# Mutating a minibinder against a DsrE family protein

The target is a DsrE family protein from Bacteroidota, possibly a single domain of it: MKNIKLLLLFVLLATSTNLFAQKKQHKIVFQFTNANDTMQQKAFVKQLENLTEYWPKAKYEVVLYNQGIELLMITNTFYLERLTALKNKGVQFLICENTLKNRKLSKDIFVKELVAYIPAGIAEIVEKQEQGWSYIKGGF

The starting design is a helical minibinder of 77 residues: DAEIAQLRREADEIAAAKKNGTLSKEELLQAGRESRKRMQKKYHQVEAMYEAGQGDPAELERQMRTLIDLLTFVAAQ

In silico complex, binder last:
């Protein structure tokens, strides 16, 4: 009787902490602007792999603008298989449409299965920070 | 363009190797990476000519489109 009540209290405390921990989720927005340097691509892909391994349940959003969009261009990407794996782990790759307009680029130049589009990269980063996402500059 | 024709043959060989099972999954991925690397190099050569105003712009645009299509095809294998 006494041991059953203590066990039920322990289970309740354990389940409460698990529910609370499940609701506290890291949310990270990355800025990436320079993929024309292969060392920047390598460093950023490794950062994403390290962080997705460390926090496998966190939310990850990658905002790509300026030269960062080249990370996901079929004509430029060096890490297609690794980027696909990151997408399958829930990383969202967002291409800035204003960058496409400024560079006169068609959407068919990107790896279609990996990308989505947003109107303005800088605005997305501001909005996510206002929503409580942590900001990281991608690469070095 | 003889180089683009060669790249198309490489893409066809990769697709045939996948269909016939003559390469392992890892060998297909490696062949695809090497083929895409050569296609990317050619694309940037053509793009540089186009941006420099060298050659026929309509032909260079067609070559860039062809290379995008080849890259997309190999990536799907």

The site centers on a target loop running from Ile74 to Phe78, with helical Leu80 and Glu81 just beyond it and a second stretch from Asp108 to Val111 nearby. The binder faces it with its second and third helices. All structures and effects here are computational predictions, and none has been confirmed by experiment. Every mutation is in the binder, and each variant is compared with the working design, the best one so far.

1. The first variant is p.Ser35Leu/p.Thr72Leu. Ser35, in helix 2, has no lasting contact with the target, while Thr72, in helix 3, grazes target Ile74. The pair is predicted to destabilize the complex greatly. No reliable binding arrangement emerges, and neither leucine can be singled out as the cause.

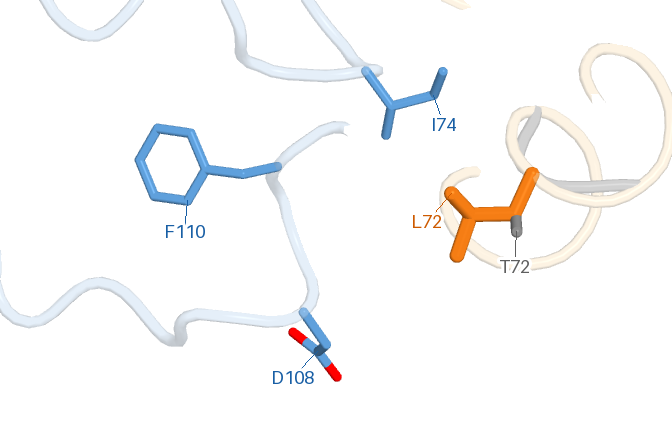
p.Thr72Leu overlaid on the earlier pose near target Ile74, Asp108 and Phe110, with the old side chain gray, the new one orange and target residues blue. Here and below, any dashes link polar atoms that lie close in one sampled model; the text goes by what most predictions agree on, which may be fewer bonds.

2. In p.Arg38Lys/p.Thr72Leu, the same replacement of the threonine beside target Ile74 comes with a swap at Arg38, a helix 2 residue that makes no steady contact. Predicted affinity falls sharply, and the binder's placement is uncertain. Both variants so far share Leu72, but neither tests it alone.

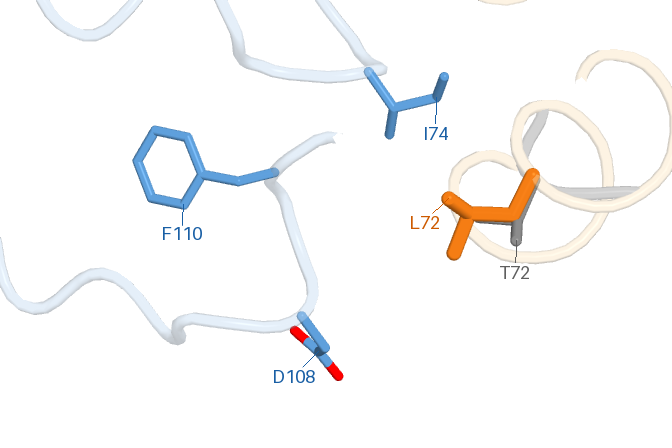
p.Thr72Leu overlaid on the earlier pose, with target Ile74, Asp108 and Phe110.

3. The mutations p.Arg33Tyr/p.His44Thr alter helix 2, where Arg33 forms a salt bridge with target Glu81 and His44 hydrogen-bonds to the backbone of target Thr75. This variant is predicted to bind much worse, with no dependable model of the complex. Tyrosine lacks the positive charge and threonine is shorter than histidine, so either could contribute.

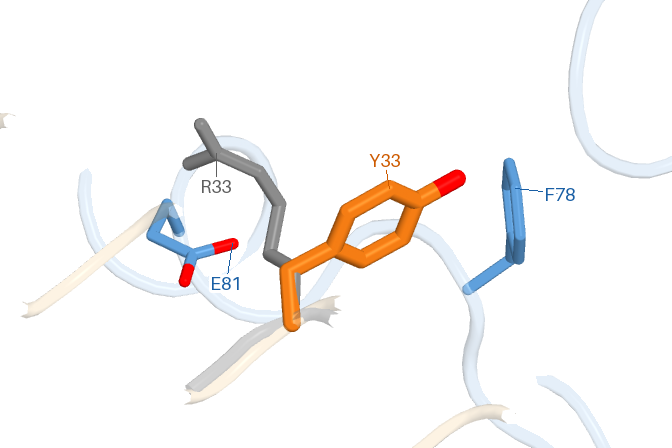
p.Arg33Tyr overlaid on the earlier pose, with target Phe78 and Glu81.

4. On its own, p.Arg36Leu replaces a helix 2 arginine that lies against target Leu80 and pairs with target Glu81. The change is computed to be highly unfavorable, and the binder has no clear position. Arginine probably suits this spot because it offers a long aliphatic stem to the leucine and a charged tip to the glutamate. Leucine offers only a shorter nonpolar surface.

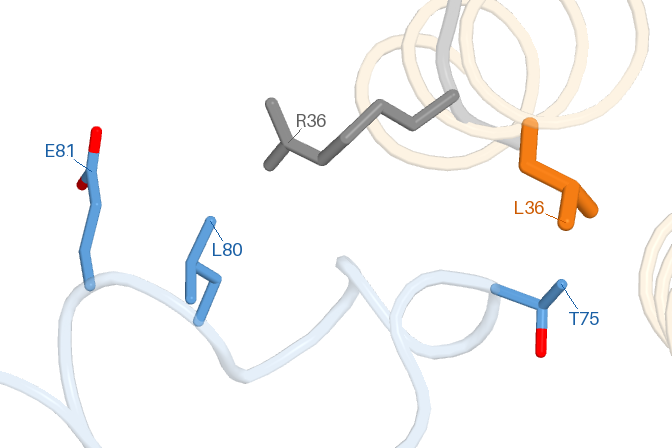
p.Arg36Leu with target Thr75, Leu80 and Glu81.

5. Next comes p.Gln40Lys/p.Ala75Ile. Gln40, in helix 2, hydrogen-bonds to the backbone of target Ile74 and Thr77 and rests against Thr75 and Asn76 of the same loop. The binder's Ala75, in helix 3, lightly brushes target Ile74 and Leu80. The result is a far poorer predicted binder that cannot be placed with confidence. Lysine cannot both donate and accept hydrogen bonds as an amide does, and isoleucine may crowd the interface, but the effects are not separated.

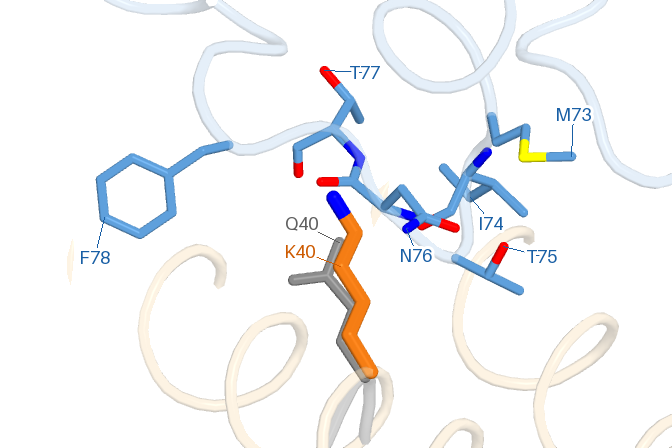
p.Gln40Lys overlaid on the earlier pose, with target residues Met73 through Phe78.

6. With p.Leu71Ile, a helix 3 leucine nestled against target Ile74 and Thr75 becomes its isomer. Predicted affinity drops steeply, leaving no trustworthy pose. Size and hydrophobicity hardly change, so shape is the likely issue: isoleucine branches closer to the backbone, which alters its fit and suits a helix less well.

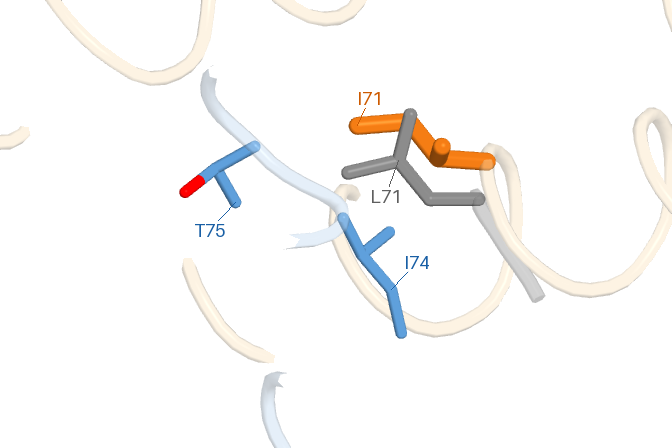
p.Leu71Ile with target Ile74 and Thr75.

7. At the same position, p.Leu71His puts a polar ring in place of the leucine that meets target Ile74 and Thr75. The variant is predicted to bind worse. The binder adopts a different pose, in which His71 hydrogen-bonds to the backbone of target Thr75 and leans on target Phe78. These contacts apparently do not make up for the original nonpolar fit.

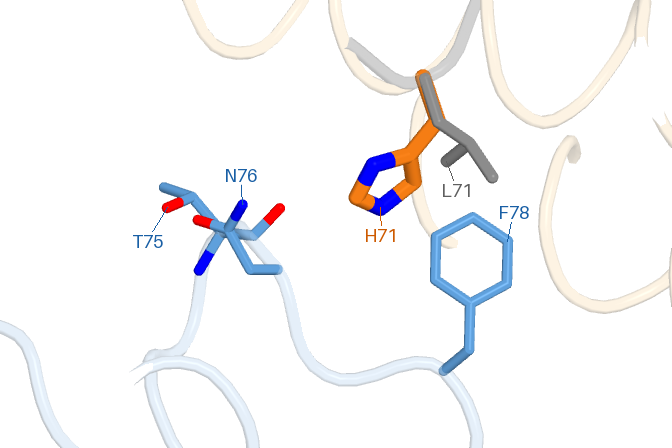
p.Leu71His with target Thr75, Asn76 and Phe78, the old binder overlaid on the new pose.

8. The single mutation p.Arg33Gln removes the charge from a side chain that touches target Glu81 and forms a salt bridge with it. Predicted affinity is essentially unchanged. Gln33 still lies against Glu81 and now hydrogen-bonds to it, suggesting that a neutral polar partner is enough here. With no clear gain, the working design keeps Arg33.

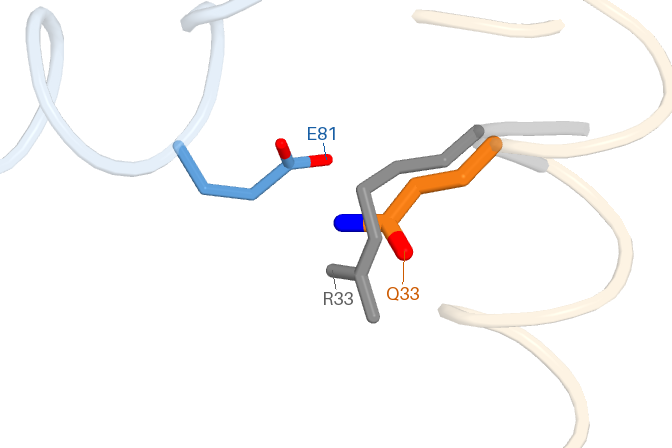
p.Arg33Gln with target Glu81.

9. In p.Arg36Phe/p.Arg65Ser, Arg36 is the residue spanning target Leu80 and Glu81, and Arg65 forms a salt bridge from helix 3 to target Asp108. Together the mutations are predicted to destabilize the complex severely, and no convincing arrangement is found. Neither replacement can pair with an acid by charge, though the share of each in the loss is unknown.

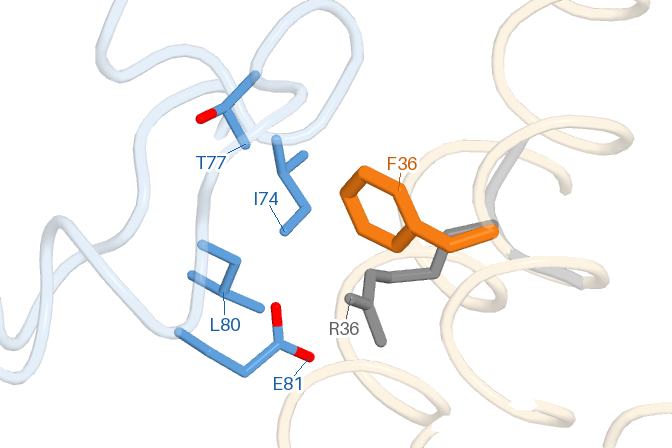
p.Arg36Phe overlaid on the earlier pose, with target Ile74, Thr77, Leu80 and Glu81.

10. Taken alone, p.Arg65Trp exchanges the partner of target Asp108 for a large aromatic residue. This is computed to be very unfavorable, and the way the chains meet becomes unclear. Losing the positive charge is a plausible cause that would also fit the serine variant, although tryptophan's bulk may add a penalty of its own.

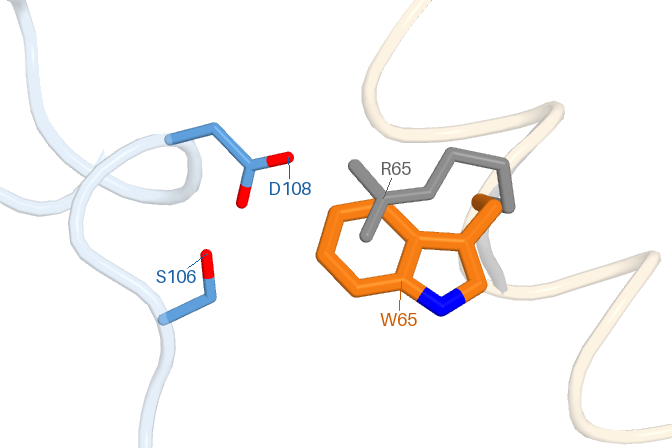
p.Arg65Trp overlaid on the earlier pose, with target Ser106 and Asp108.

11. The mutation p.His44Ser shortens the side chain that hydrogen-bonds to the backbone of target Thr75. The variant is a much poorer predicted binder, without a well-defined pose. Serine can form hydrogen bonds, but like the threonine tried earlier, it is probably too short to reach the loop from here.

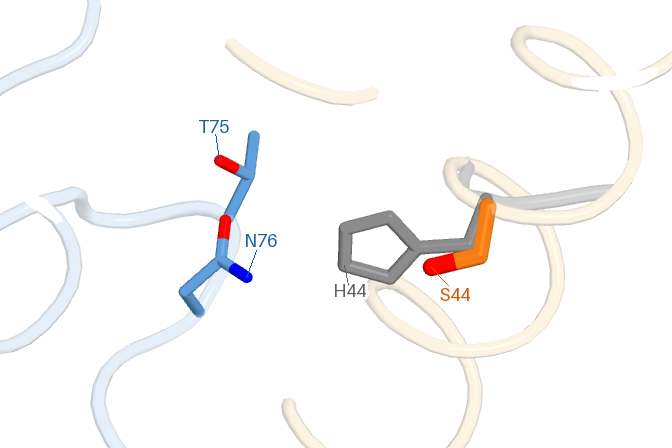
p.His44Ser overlaid on the earlier pose, with target Thr75 and Asn76.

12. In p.Gly32Lys, a helix 2 glycine with no regular target contact gains a long, charged side chain. The variant is predicted to bind better and becomes the working design. Lys32 makes no steady contact either, so contacts do not explain the gain. Glycine is a poor helix former, and lysine may stiffen the helix that carries Arg36 and Gln40.

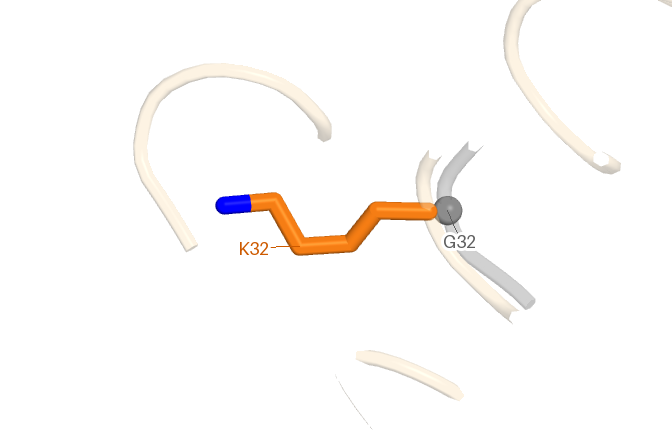
p.Gly32Lys, with no target residue close enough to be drawn.

13. Added to the Lys32 design, p.Glu47Gln/p.Thr72Leu neutralizes a helix 2 glutamate that has no lasting target contact and replaces the threonine that skims target Ile74. Predicted affinity rises sharply, and both mutations join the working design. Gln47 forms no steady contact, while Leu72 settles against target Ile74 and Val111, a natural match for a nonpolar side chain. That packing may help, but the credit belongs to the pair. Leu72 also appeared in variants 1 and 2, with other partners and without Lys32, so its effect may depend on context.

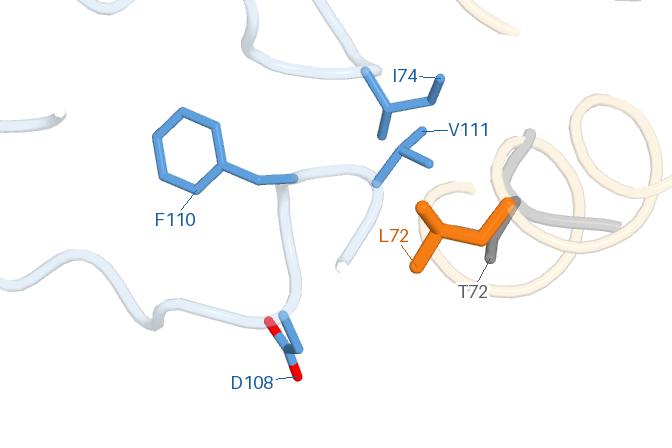
p.Thr72Leu with target Ile74, Asp108, Phe110 and Val111.

14. The variant p.Gln40Tyr/p.Ala75Gly changes the glutamine bonded to the backbone of target Ile74 and Thr77, along with the alanine at the fringe of target Ile74, Leu80 and Val111. A large fall in predicted affinity follows, and the pose is unresolved. Tyrosine is unlikely to reproduce the amide's hydrogen bonds, and glycine may loosen helix 3. As in variant 5, both positions change together, so neither can take the blame alone.

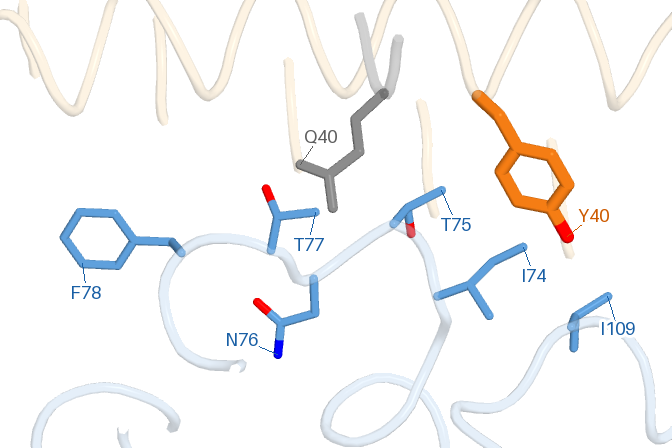
p.Gln40Tyr with target residues Ile74 through Phe78 and Ile109.

15. In p.Leu29Ile/p.Leu71Val, helix 2's Leu29 by now only grazes target Glu81, whereas Leu71 still sits against target Ile74 and Thr75. The combination is computed to be strongly unfavorable and yields no reliable complex. Valine shares the early branching of the isoleucine in variant 6 and is smaller, making position 71 the likelier cause, though Ile29 is not cleared.

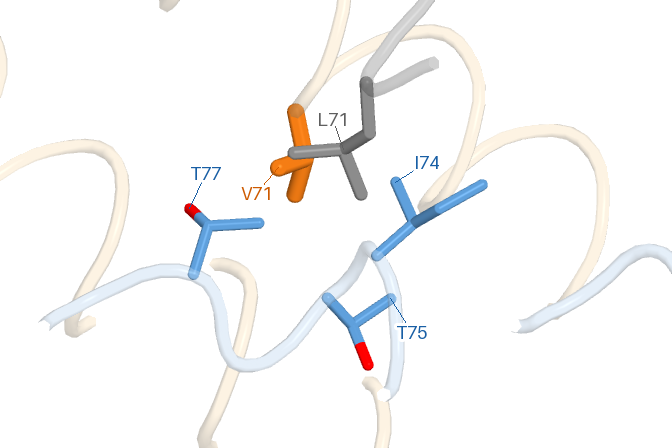
p.Leu71Val with target Ile74, Thr75 and Thr77.

16. The mutation p.Arg36Lys keeps a positive charge where arginine contacts target Leu80 and Glu81. It is predicted to destabilize the complex. Lys36 loses both contacts and instead hydrogen-bonds to the backbone of target Thr77. Charge alone seems insufficient, and arginine's longer reach and broad guanidinium group probably matter too.

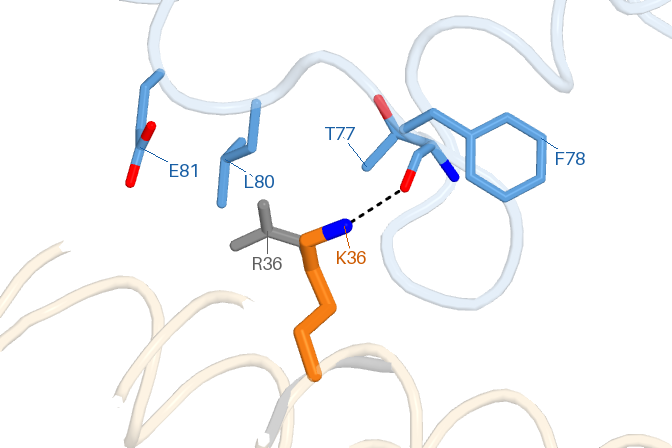
p.Arg36Lys with target Thr77, Phe78, Leu80 and Glu81.

17. With p.His44Leu, the histidine bonded to the backbone of target Thr75 gives way to a nonpolar residue of similar size. This makes a poorer predicted binder, and Leu44 holds no steady contact with the target. Read alongside serine and threonine, it suggests that the position needs both reach and a hydrogen-bonding group.

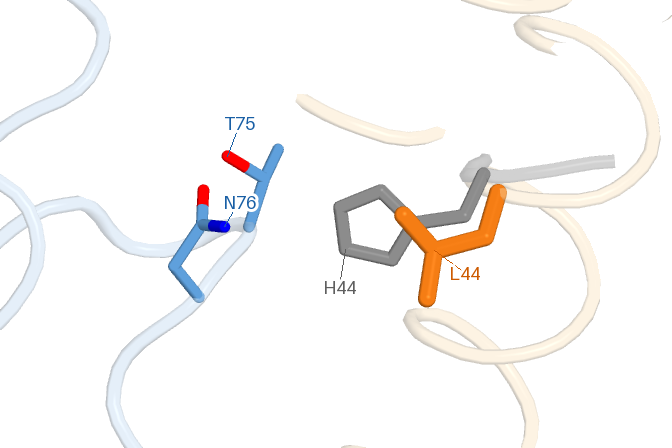
p.His44Leu with target Thr75 and Asn76.

18. The pair p.Arg36His/p.Leu71Phe installs rings in place of the arginine at target Leu80 and Glu81 and the leucine at target Ile74 and Thr75. The variant is predicted to bind far worse, and its position on the target is in doubt. Histidine is shorter than arginine and mostly neutral, while phenylalanine is bulkier and flatter than leucine, so either could spoil the fit.

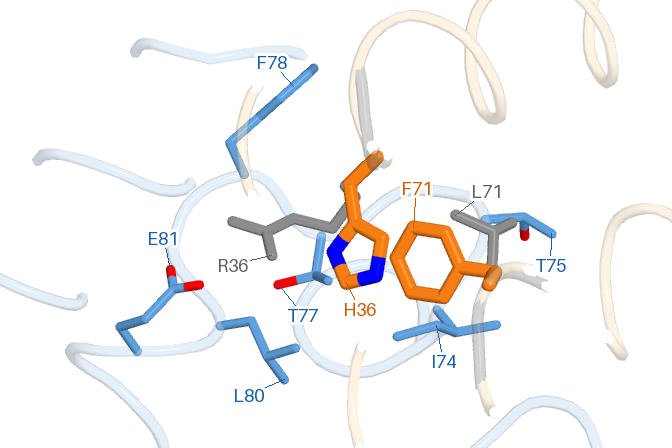
p.Arg36His/p.Leu71Phe overlaid on the earlier pose, with target Ile74, Thr75, Thr77, Phe78, Leu80 and Glu81.

19. In p.Arg36Val/p.Leu72Val, valines replace the arginine that engages target Leu80 and Glu81 and the leucine lying on target Ile74 and Val111. Predicted affinity falls a long way. The binder shifts to another pose, with Val36 against target Ile74 and Val72 against target Leu105. The missing salt bridge fits the other results at position 36, so this says little about valine at 72 by itself.

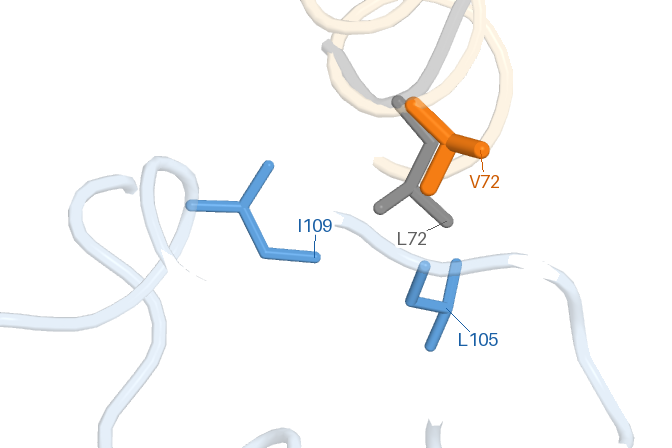
p.Leu72Val with target Leu105 and Ile109, the old binder overlaid on the new pose.

The best design overall is variant 13, which carries p.Gly32Lys/p.Glu47Gln/p.Thr72Leu. It is predicted to bind far better than the starting design, and its interface is modelled with confidence.

Its sequence is: DAEIAQLRREADEIAAAKKNGTLSKEELLQAKRESRKRMQKKYHQVQAMYEAGQGDPAELERQMRTLIDLLLFVAAQ

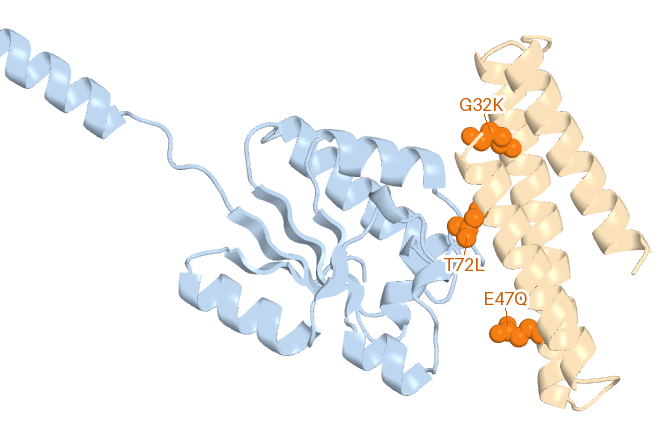
The final complex, with the target pale blue, the binder pale orange and the side chains that differ from the start as orange spheres.

The predictions favor a binder that grips the target's Ile74 to Thr77 loop with both hydrogen bonds and nonpolar packing. From helix 2, Gln40 and His44 bond to the loop's backbone and Tyr43 rests on target Thr75. Histidine is preferred at 44 over short or nonpolar residues, while the case for glutamine at 40 rests on its contacts and on double mutants. Position 36 calls for arginine to span target Leu80 and Glu81, whereas position 33 can meet that glutamate with either arginine or glutamine.

From helix 3, the favored side chains are aliphatic: Leu71 on target Ile74 and Thr75, Leu72 on target Ile74 and Val111, and Ile68 on target Ile109. Leu72 is supported only in the company of Lys32 and Gln47. Arg65 is worth keeping, although its salt bridge to target Asp108 is not among the final design's main contacts. The predictions argue against beta-branched or ring side chains at 71, tryptophan at 65, glycine at 32, and every replacement tried for Arg36, even lysine.